A single cysteine, the only one in the protein, sits in a strand of the target among hydrophobic and acidic neighbors. The target is a YdbC family protein from Eubacteriales, and the binder is a 125-residue nanobody. The structures here are predictions, and each verdict on binding comes from scoring their interfaces, not from experiment.

Target sequence: MRIESEITECVAVLSMNEKTGWQKELNYVSWGGDPPKLDIRDWAPDHEKAGRGARLTKAEAKRLREALEEMDLED

Starting nanobody: QVQLVESGGGSVQAGGSLRLSCAASGTTSSIKLVGWFRQAPGKEREGVAALITGNGNTYYADSVKGRFTVSLDNAKNTVYLQMNSLKPEDTALYYCAASDRYYGIIRLPSNYDYWGQGTQVTVSA

Computed backbone of the complex, before any changes:
Amino acid sequence: MRIESEITECVAVLSMNEKTGWQKELNYVSWGGDPPKLDIRDWAPDHEKAGRGARLTKAEAKRLREALEEMDLED
Amino acid sequence: QVQLVESGGGSVQAGGSLRLSCAASGTTSSIKLVGWFRQAPGKEREGVAALITGNGNTYYADSVKGRFTVSLDNAKNTVYLQMNSLKPEDTALYYCAASDRYYGIIRLPSNYDYWGQGTQVTVSA
């Protein structure tokens, strides 16, 4: 059974495959009508299809932010 | 170098419609993301809508979803913002912005490299 998704808020685009138009995005997504969660995921053009990704709780997102801030990602 | 010129602003009564245009010139082939922002008096500039030129994906602030539509005419290098069902709270100076990147926080003004001078939209009750 396919679980329907709804992007309730688009936050950021992280990358795009210019040949296919698929994008890795950070969004708030509701799955099956559940309350939205932060979500990092590949999406087809026009968000027609949800690809691979991970849902994040608020606590996981906070810990991810803290971990990333300690990394030398340069630029 | 990219230049952006907005047009189409004006005064309208609540419930009315306006279409804003953003004509791009210069090295426009490098543009990957186009956004519309607005700034009301005493408020910070906020993202309203955006479009990624490569795949046509669009993004909207919650306050305008269902009422505003962003679109692109590649042949004319022009981005449009169709604003329907306008409300007094939509009154603002509207800016077109563009970036050579399609990544980053879509509604954040610092994510955009090129800006127009703005066009005023006034919606009366």

Numbering is sequential along each chain, with no antibody scheme. Every residue named below 50 is the target's, and every one above 50 is the binder's. Positions 52 to 59 lie in CDR2 and 102 to 107 in CDR3. Each variant is made from and compared with the template, the best design so far.

The first variant is G104W, at a glycine whose backbone hydrogen-bonds to that of the target's Val13. The predicted effect is negative. No reliable pose emerges, perhaps because the starting loop cannot accommodate so large a ring.

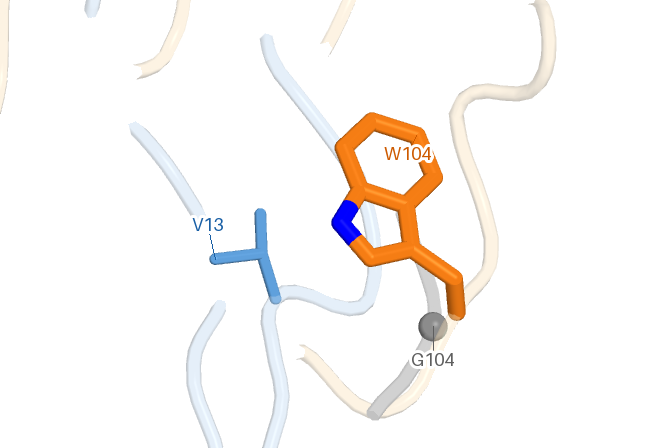
G104W beside the target's Val13, with the old side chain gray, the new one orange and target residues blue. In every panel, a dashed line is a polar contact in that particular model; the text follows the consensus of the predictions, so the two can differ.

N57S+Y102R+Y103I+G104W combines that replacement with three others. Asn57 hydrogen-bonds to the backbone of Asp46, Tyr102 lies against Ser15 and Met16, and Tyr103 against Leu14. The set is computed to be favorable and becomes the template. The pose shifts: Trp104 covers Ala12 and Val13 and keeps the backbone bond, Ile103 meets Leu14 and Ser15, Arg102 rests on Met16 and pairs with Glu18, and Ser57 grazes Cys10. Elsewhere, Ile52 reaches Cys10, Ile105 reaches Ala12 and framework Lys65 forms a salt bridge with Glu9, while Asn55 loses its hold on Met16, Gly21 and Gln23. The tryptophan's effect evidently depends on its neighbors.

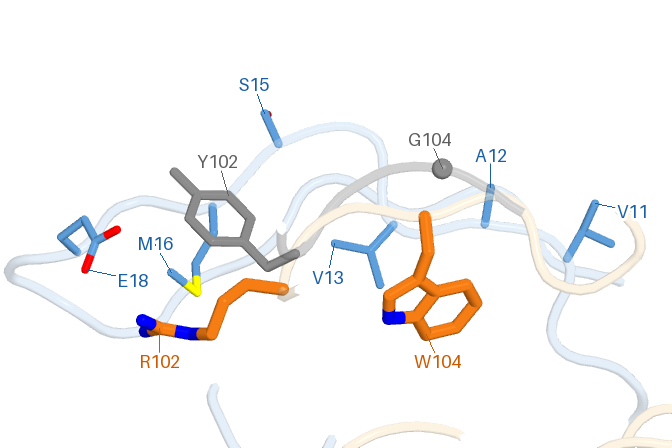
Y102R and G104W along the target from Val11 to Glu18.

Y59M replaces a tyrosine that now only brushes Glu9 and Cys10. It is predicted to be advantageous and is carried forward. Methionine touches those residues just as lightly, but Arg107 regains a salt bridge to Glu9 that it had in the starting design. A flexible, slimmer side chain may leave room for the charges to meet.

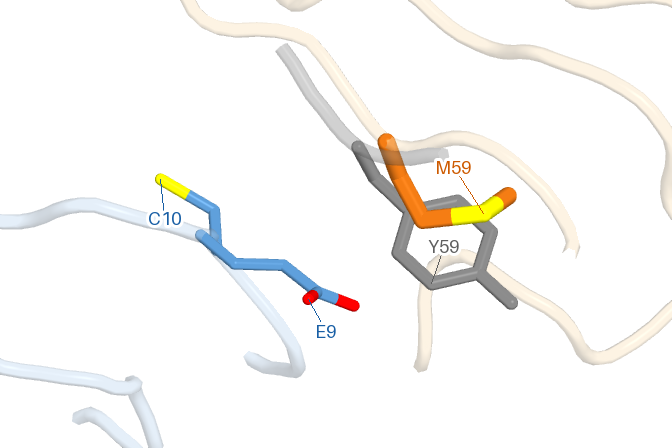
Y59M near Glu9 and Cys10.

In N55L+I103M+W104F, the outgoing Asn55 skims His47, Ile103 contacts Leu14 and Ser15, and Trp104 covers Ala12 and Val13. The combination is predicted to be tolerated, with no clear gain, so the template stays. Leu55 settles on Asp46 and His47, Met103 adds Val13, and Phe104 keeps its backbone bond and packing with Val13. Ser57, Thr58 and Ile106 engage Cys10, but positions 104 and 105 both let go of Ala12. Gains and losses may cancel.

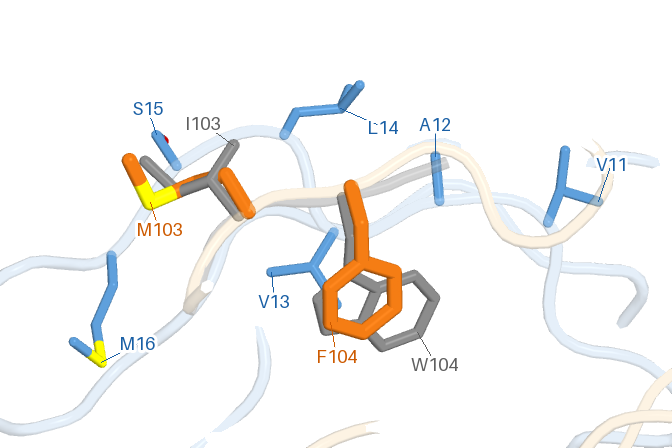
I103M and W104F along the strand from Val11 to Met16.

Next is S57G+T58S+R102Y+I106L. Ser57 and Thr58 lie loosely by Cys10, Arg102 rests on Met16, and Ile106 both packs against Val11 and bonds to its backbone. This variant is predicted to be severely damaging, and it yields no dependable pose. Threonine and isoleucine branch at the beta carbon, which suits an extended backbone, so losing both could weaken pairing with the target strand.

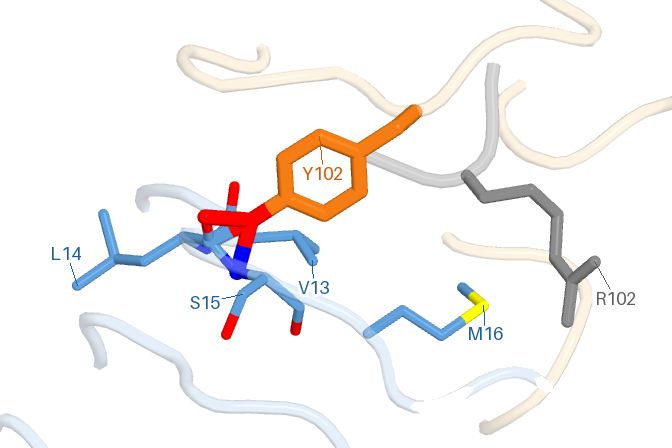
R102Y with Val13, Leu14, Ser15 and Met16.

I52V removes one carbon from a side chain that presses on Cys10. The predicted effect is positive, and the template takes on the valine. Val52 itself hardly reaches the cysteine, yet Ser57 and Ile106 now pack against it and Thr58 forms a backbone hydrogen bond with it. The smaller residue probably lets its neighbors close in.

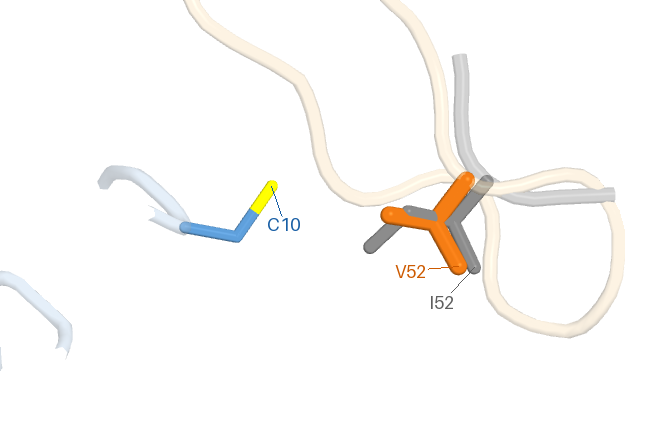
I52V beside Cys10.

V52M puts a longer chain in place of that lightly touching valine. The change is computed to be unfavorable. Met52 does pack against Cys10, and Asn55 gains a hydrogen bond to His47, but Ile103 loses Leu14. As with isoleucine, extra bulk here may keep the rest of the binder from seating well.

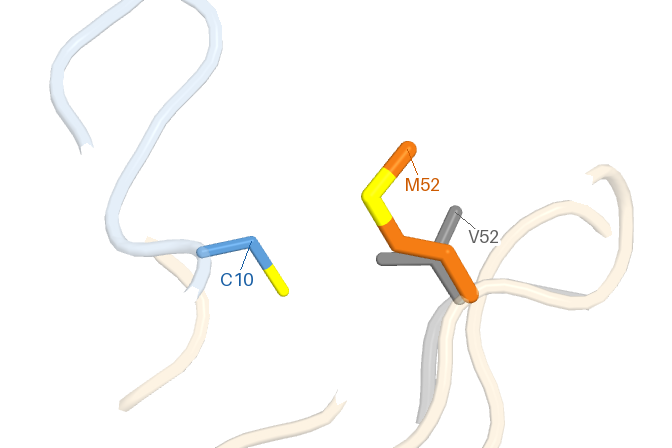
V52M beside Cys10.

R102Y+I103Y+W104G restores the starting CDR3, whose three outgoing residues together cover the strand from Val11 to Met16. The predicted effect is strongly negative, with no trustworthy pose. Glycine cannot supply the tryptophan's packing, and the original loop may no longer suit the altered CDR2.

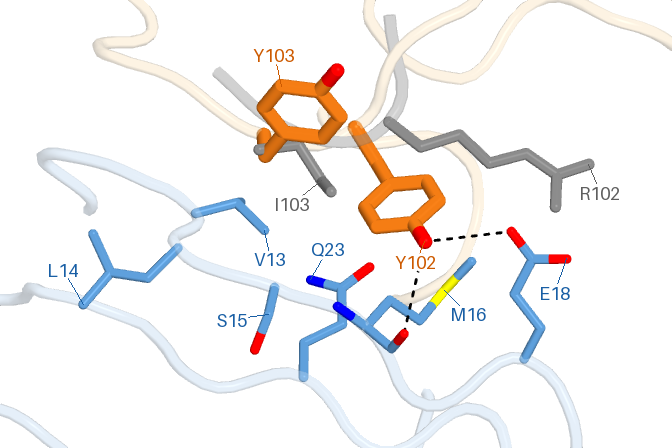
R102Y and I103Y near Val13 to Met16, Glu18 and Gln23.

M59F exchanges a methionine that by now leans on Glu9. Phenylalanine is computed to be unfavorable. It makes only glancing contact with Glu9 and Cys10, and the salt bridge from Arg107 disappears. This suggests that, in the present pose, a rigid ring obstructs the charge pair even without tyrosine's hydroxyl.

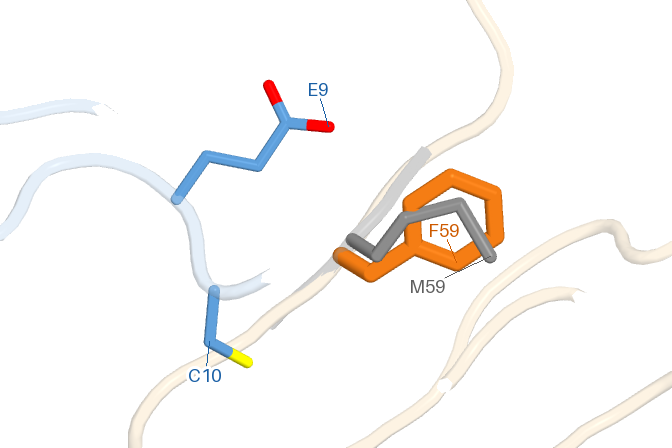
M59F near Glu9 and Cys10.

S57L+I103F+I105T alters Ser57 on Cys10, Ile103 on Val13, Leu14 and Ser15, and Ile105 on Ala12. Together the replacements are predicted to be highly damaging. No convincing complex is found, so the cause is uncertain. Two side chains grow and may crowd the strand, while threonine brings a hydroxyl to a nonpolar contact.

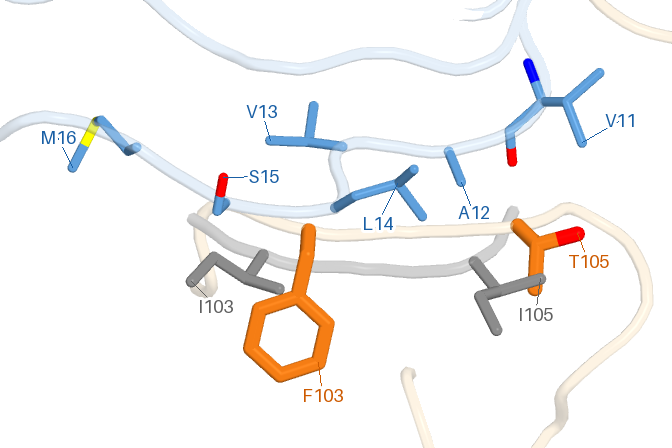
I103F and I105T, overlaid on the template's pose, along Val11 to Met16.

R107H changes only the arginine that forms a salt bridge with Glu9. It is computed to be very unfavorable, and the binder is no longer placed with confidence. Histidine is shorter and mostly uncharged at neutral pH, so it is probably a poor partner for the glutamate.

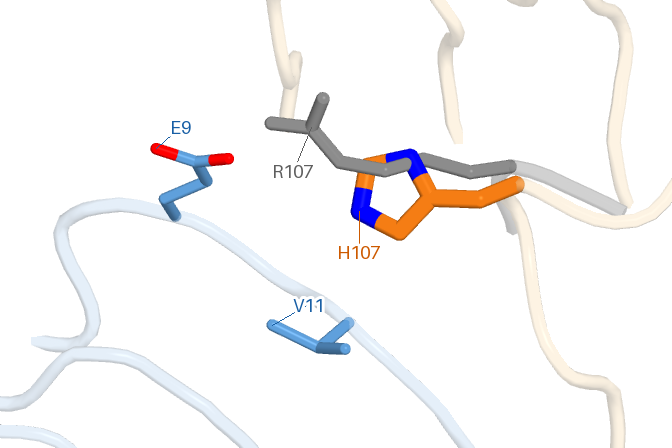
R107H, overlaid on the template's pose, with Glu9 and Val11.

R107G removes the same Glu9-binding side chain altogether. The predicted effect is strongly negative, again without a reliable pose. Since both a ring and a bare backbone fall short, arginine's reach and charge are the likely requirement.

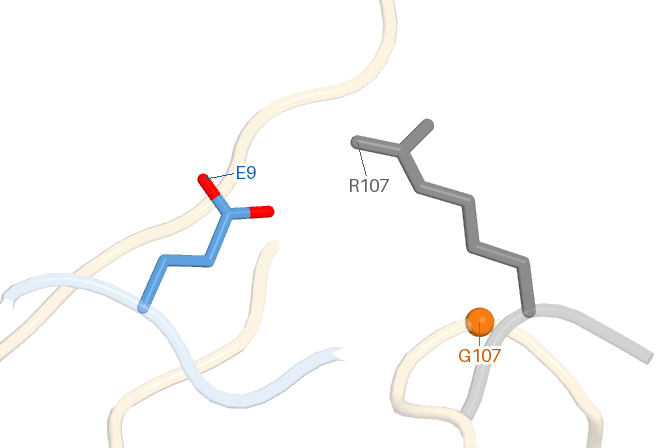
R107G near Glu9.

N55K+T58V+R102V+I105V acts on both loops. Asn55 skims His47, Thr58 bonds to the Cys10 backbone, Arg102 lies on Met16 and Ile105 on Ala12. The variant is predicted to be severely damaging and has no credible pose. Valines at 102 and 105 may be too short to preserve the packing, though the four effects cannot be separated.

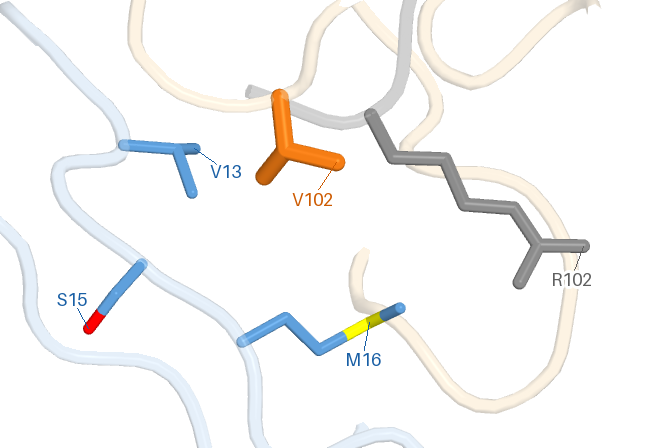
R102V with Val13, Ser15 and Met16.

N55K+T58L+R102Y revisits the residues facing His47, Cys10 and Met16. This set is computed to be markedly unfavorable, and its placement is unresolved. Leucine could disturb the backbone geometry at 58, but the lysine or tyrosine could equally be responsible.

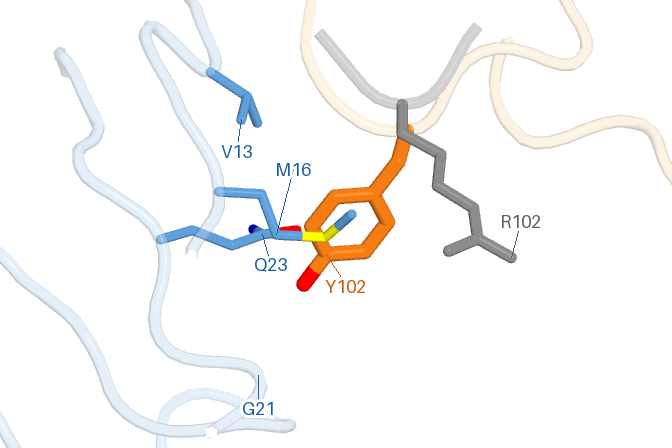
R102Y, overlaid on the template's pose, with Val13, Met16, Gly21 and Gln23.

M59Y+I103F+I105V replaces Met59 on Glu9, Ile103 on Val13 through Ser15, and Ile105 on Ala12. The predicted effect is strongly negative. Tyr59 still meets Glu9 and Val105 still meets Ala12, but Phe103 moves along to Ser15 and Met16, and Arg107 loses its salt bridge. That loss echoes M59F, although the other replacements may account for the larger drop.

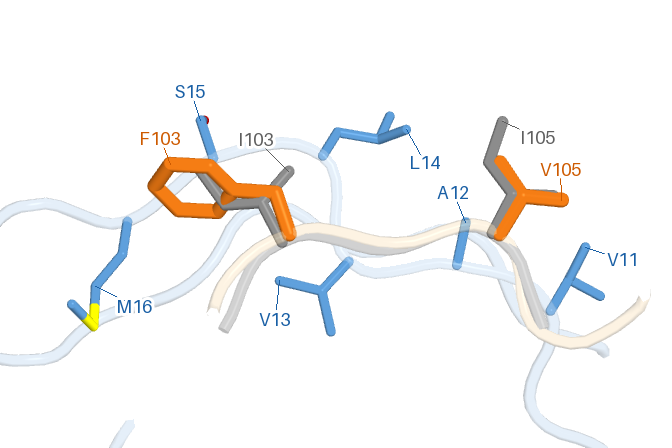
I103F and I105V along Val11 to Met16.

S57P+R102K+I106V changes Ser57 on Cys10, Arg102 on Met16, and Ile106, which contacts Cys10 and Val11. The trio is predicted to be advantageous and becomes the template. Pro57 nestles against Ile7, Cys10 and His47, Lys102 keeps Met16, and Val106 retains both contacts and the Val11 backbone bond. Trp104 now reaches Cys10 as well. Broader nonpolar packing around the cysteine is a plausible reason, though no single replacement can take the credit.

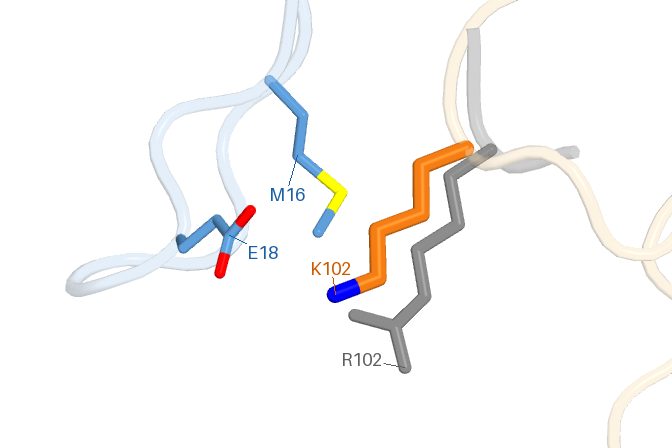
R102K near Met16 and Glu18.

T58D+K102Y+I103L+V106S involves the backbone partners of Cys10 and Val11, at 58 and 106, along with Lys102 on Met16 and Ile103 on Val13 and Ser15. It is predicted to be heavily damaging, and no firm pose is obtained. Aspartate may be repelled by nearby Glu9, serine gives up nonpolar packing, and three beta-branched residues vanish at once.

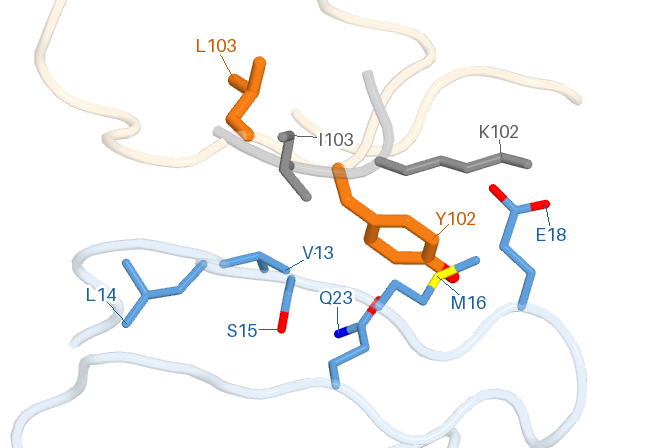
I103L and K102Y, overlaid on the template's pose, near Val13 to Met16, Glu18 and Gln23.

The best design overall is the template that carries I52V+N57P+Y59M+Y102K+Y103I+G104W+I106V relative to the start. Its modelled interface is confident, and it is computed to be far more favorable than the starting nanobody.

Final nanobody: QVQLVESGGGSVQAGGSLRLSCAASGTTSSIKLVGWFRQAPGKEREGVAALVTGNGPTMYADSVKGRFTVSLDNAKNTVYLQMNSLKPEDTALYYCAASDRKIWIVRLPSNYDYWGQGTQVTVSA

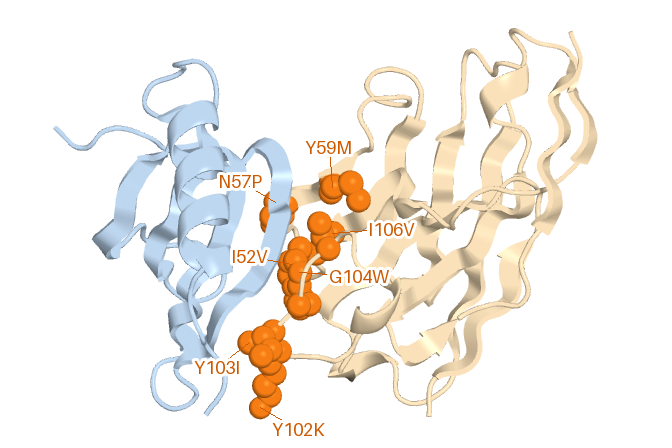
The final complex, with the target pale blue, the binder pale orange and side chains that differ from the start as orange spheres.

The predictions favor a binder that pairs with the target's strand, through backbone hydrogen bonds from position 58 to Cys10, 106 to Val11 and 104 to Val13. Threonine at 58 and valine or isoleucine at 106 suit that role. Around Cys10 they favor compact nonpolar residues, with valine at 52 and, as part of a set, proline at 57. Ile103, Trp104 and Ile105 cover the stretch from Ala12 to Ser15, and a long lysine or arginine at 102 lies on Met16. Glu9 calls for positive charge, from Lys65 and especially Arg107, with a flexible methionine alongside at 59.

The predictions disfavor shortening Arg107, placing an aromatic ring at 59, enlarging Val52, and adding Trp104 to the starting design on its own. Returning to tyrosine at 102, using an aromatic residue at 103, or replacing Thr58 or Ile105 also accompanies large predicted losses, but always in combination, so these are weaker warnings.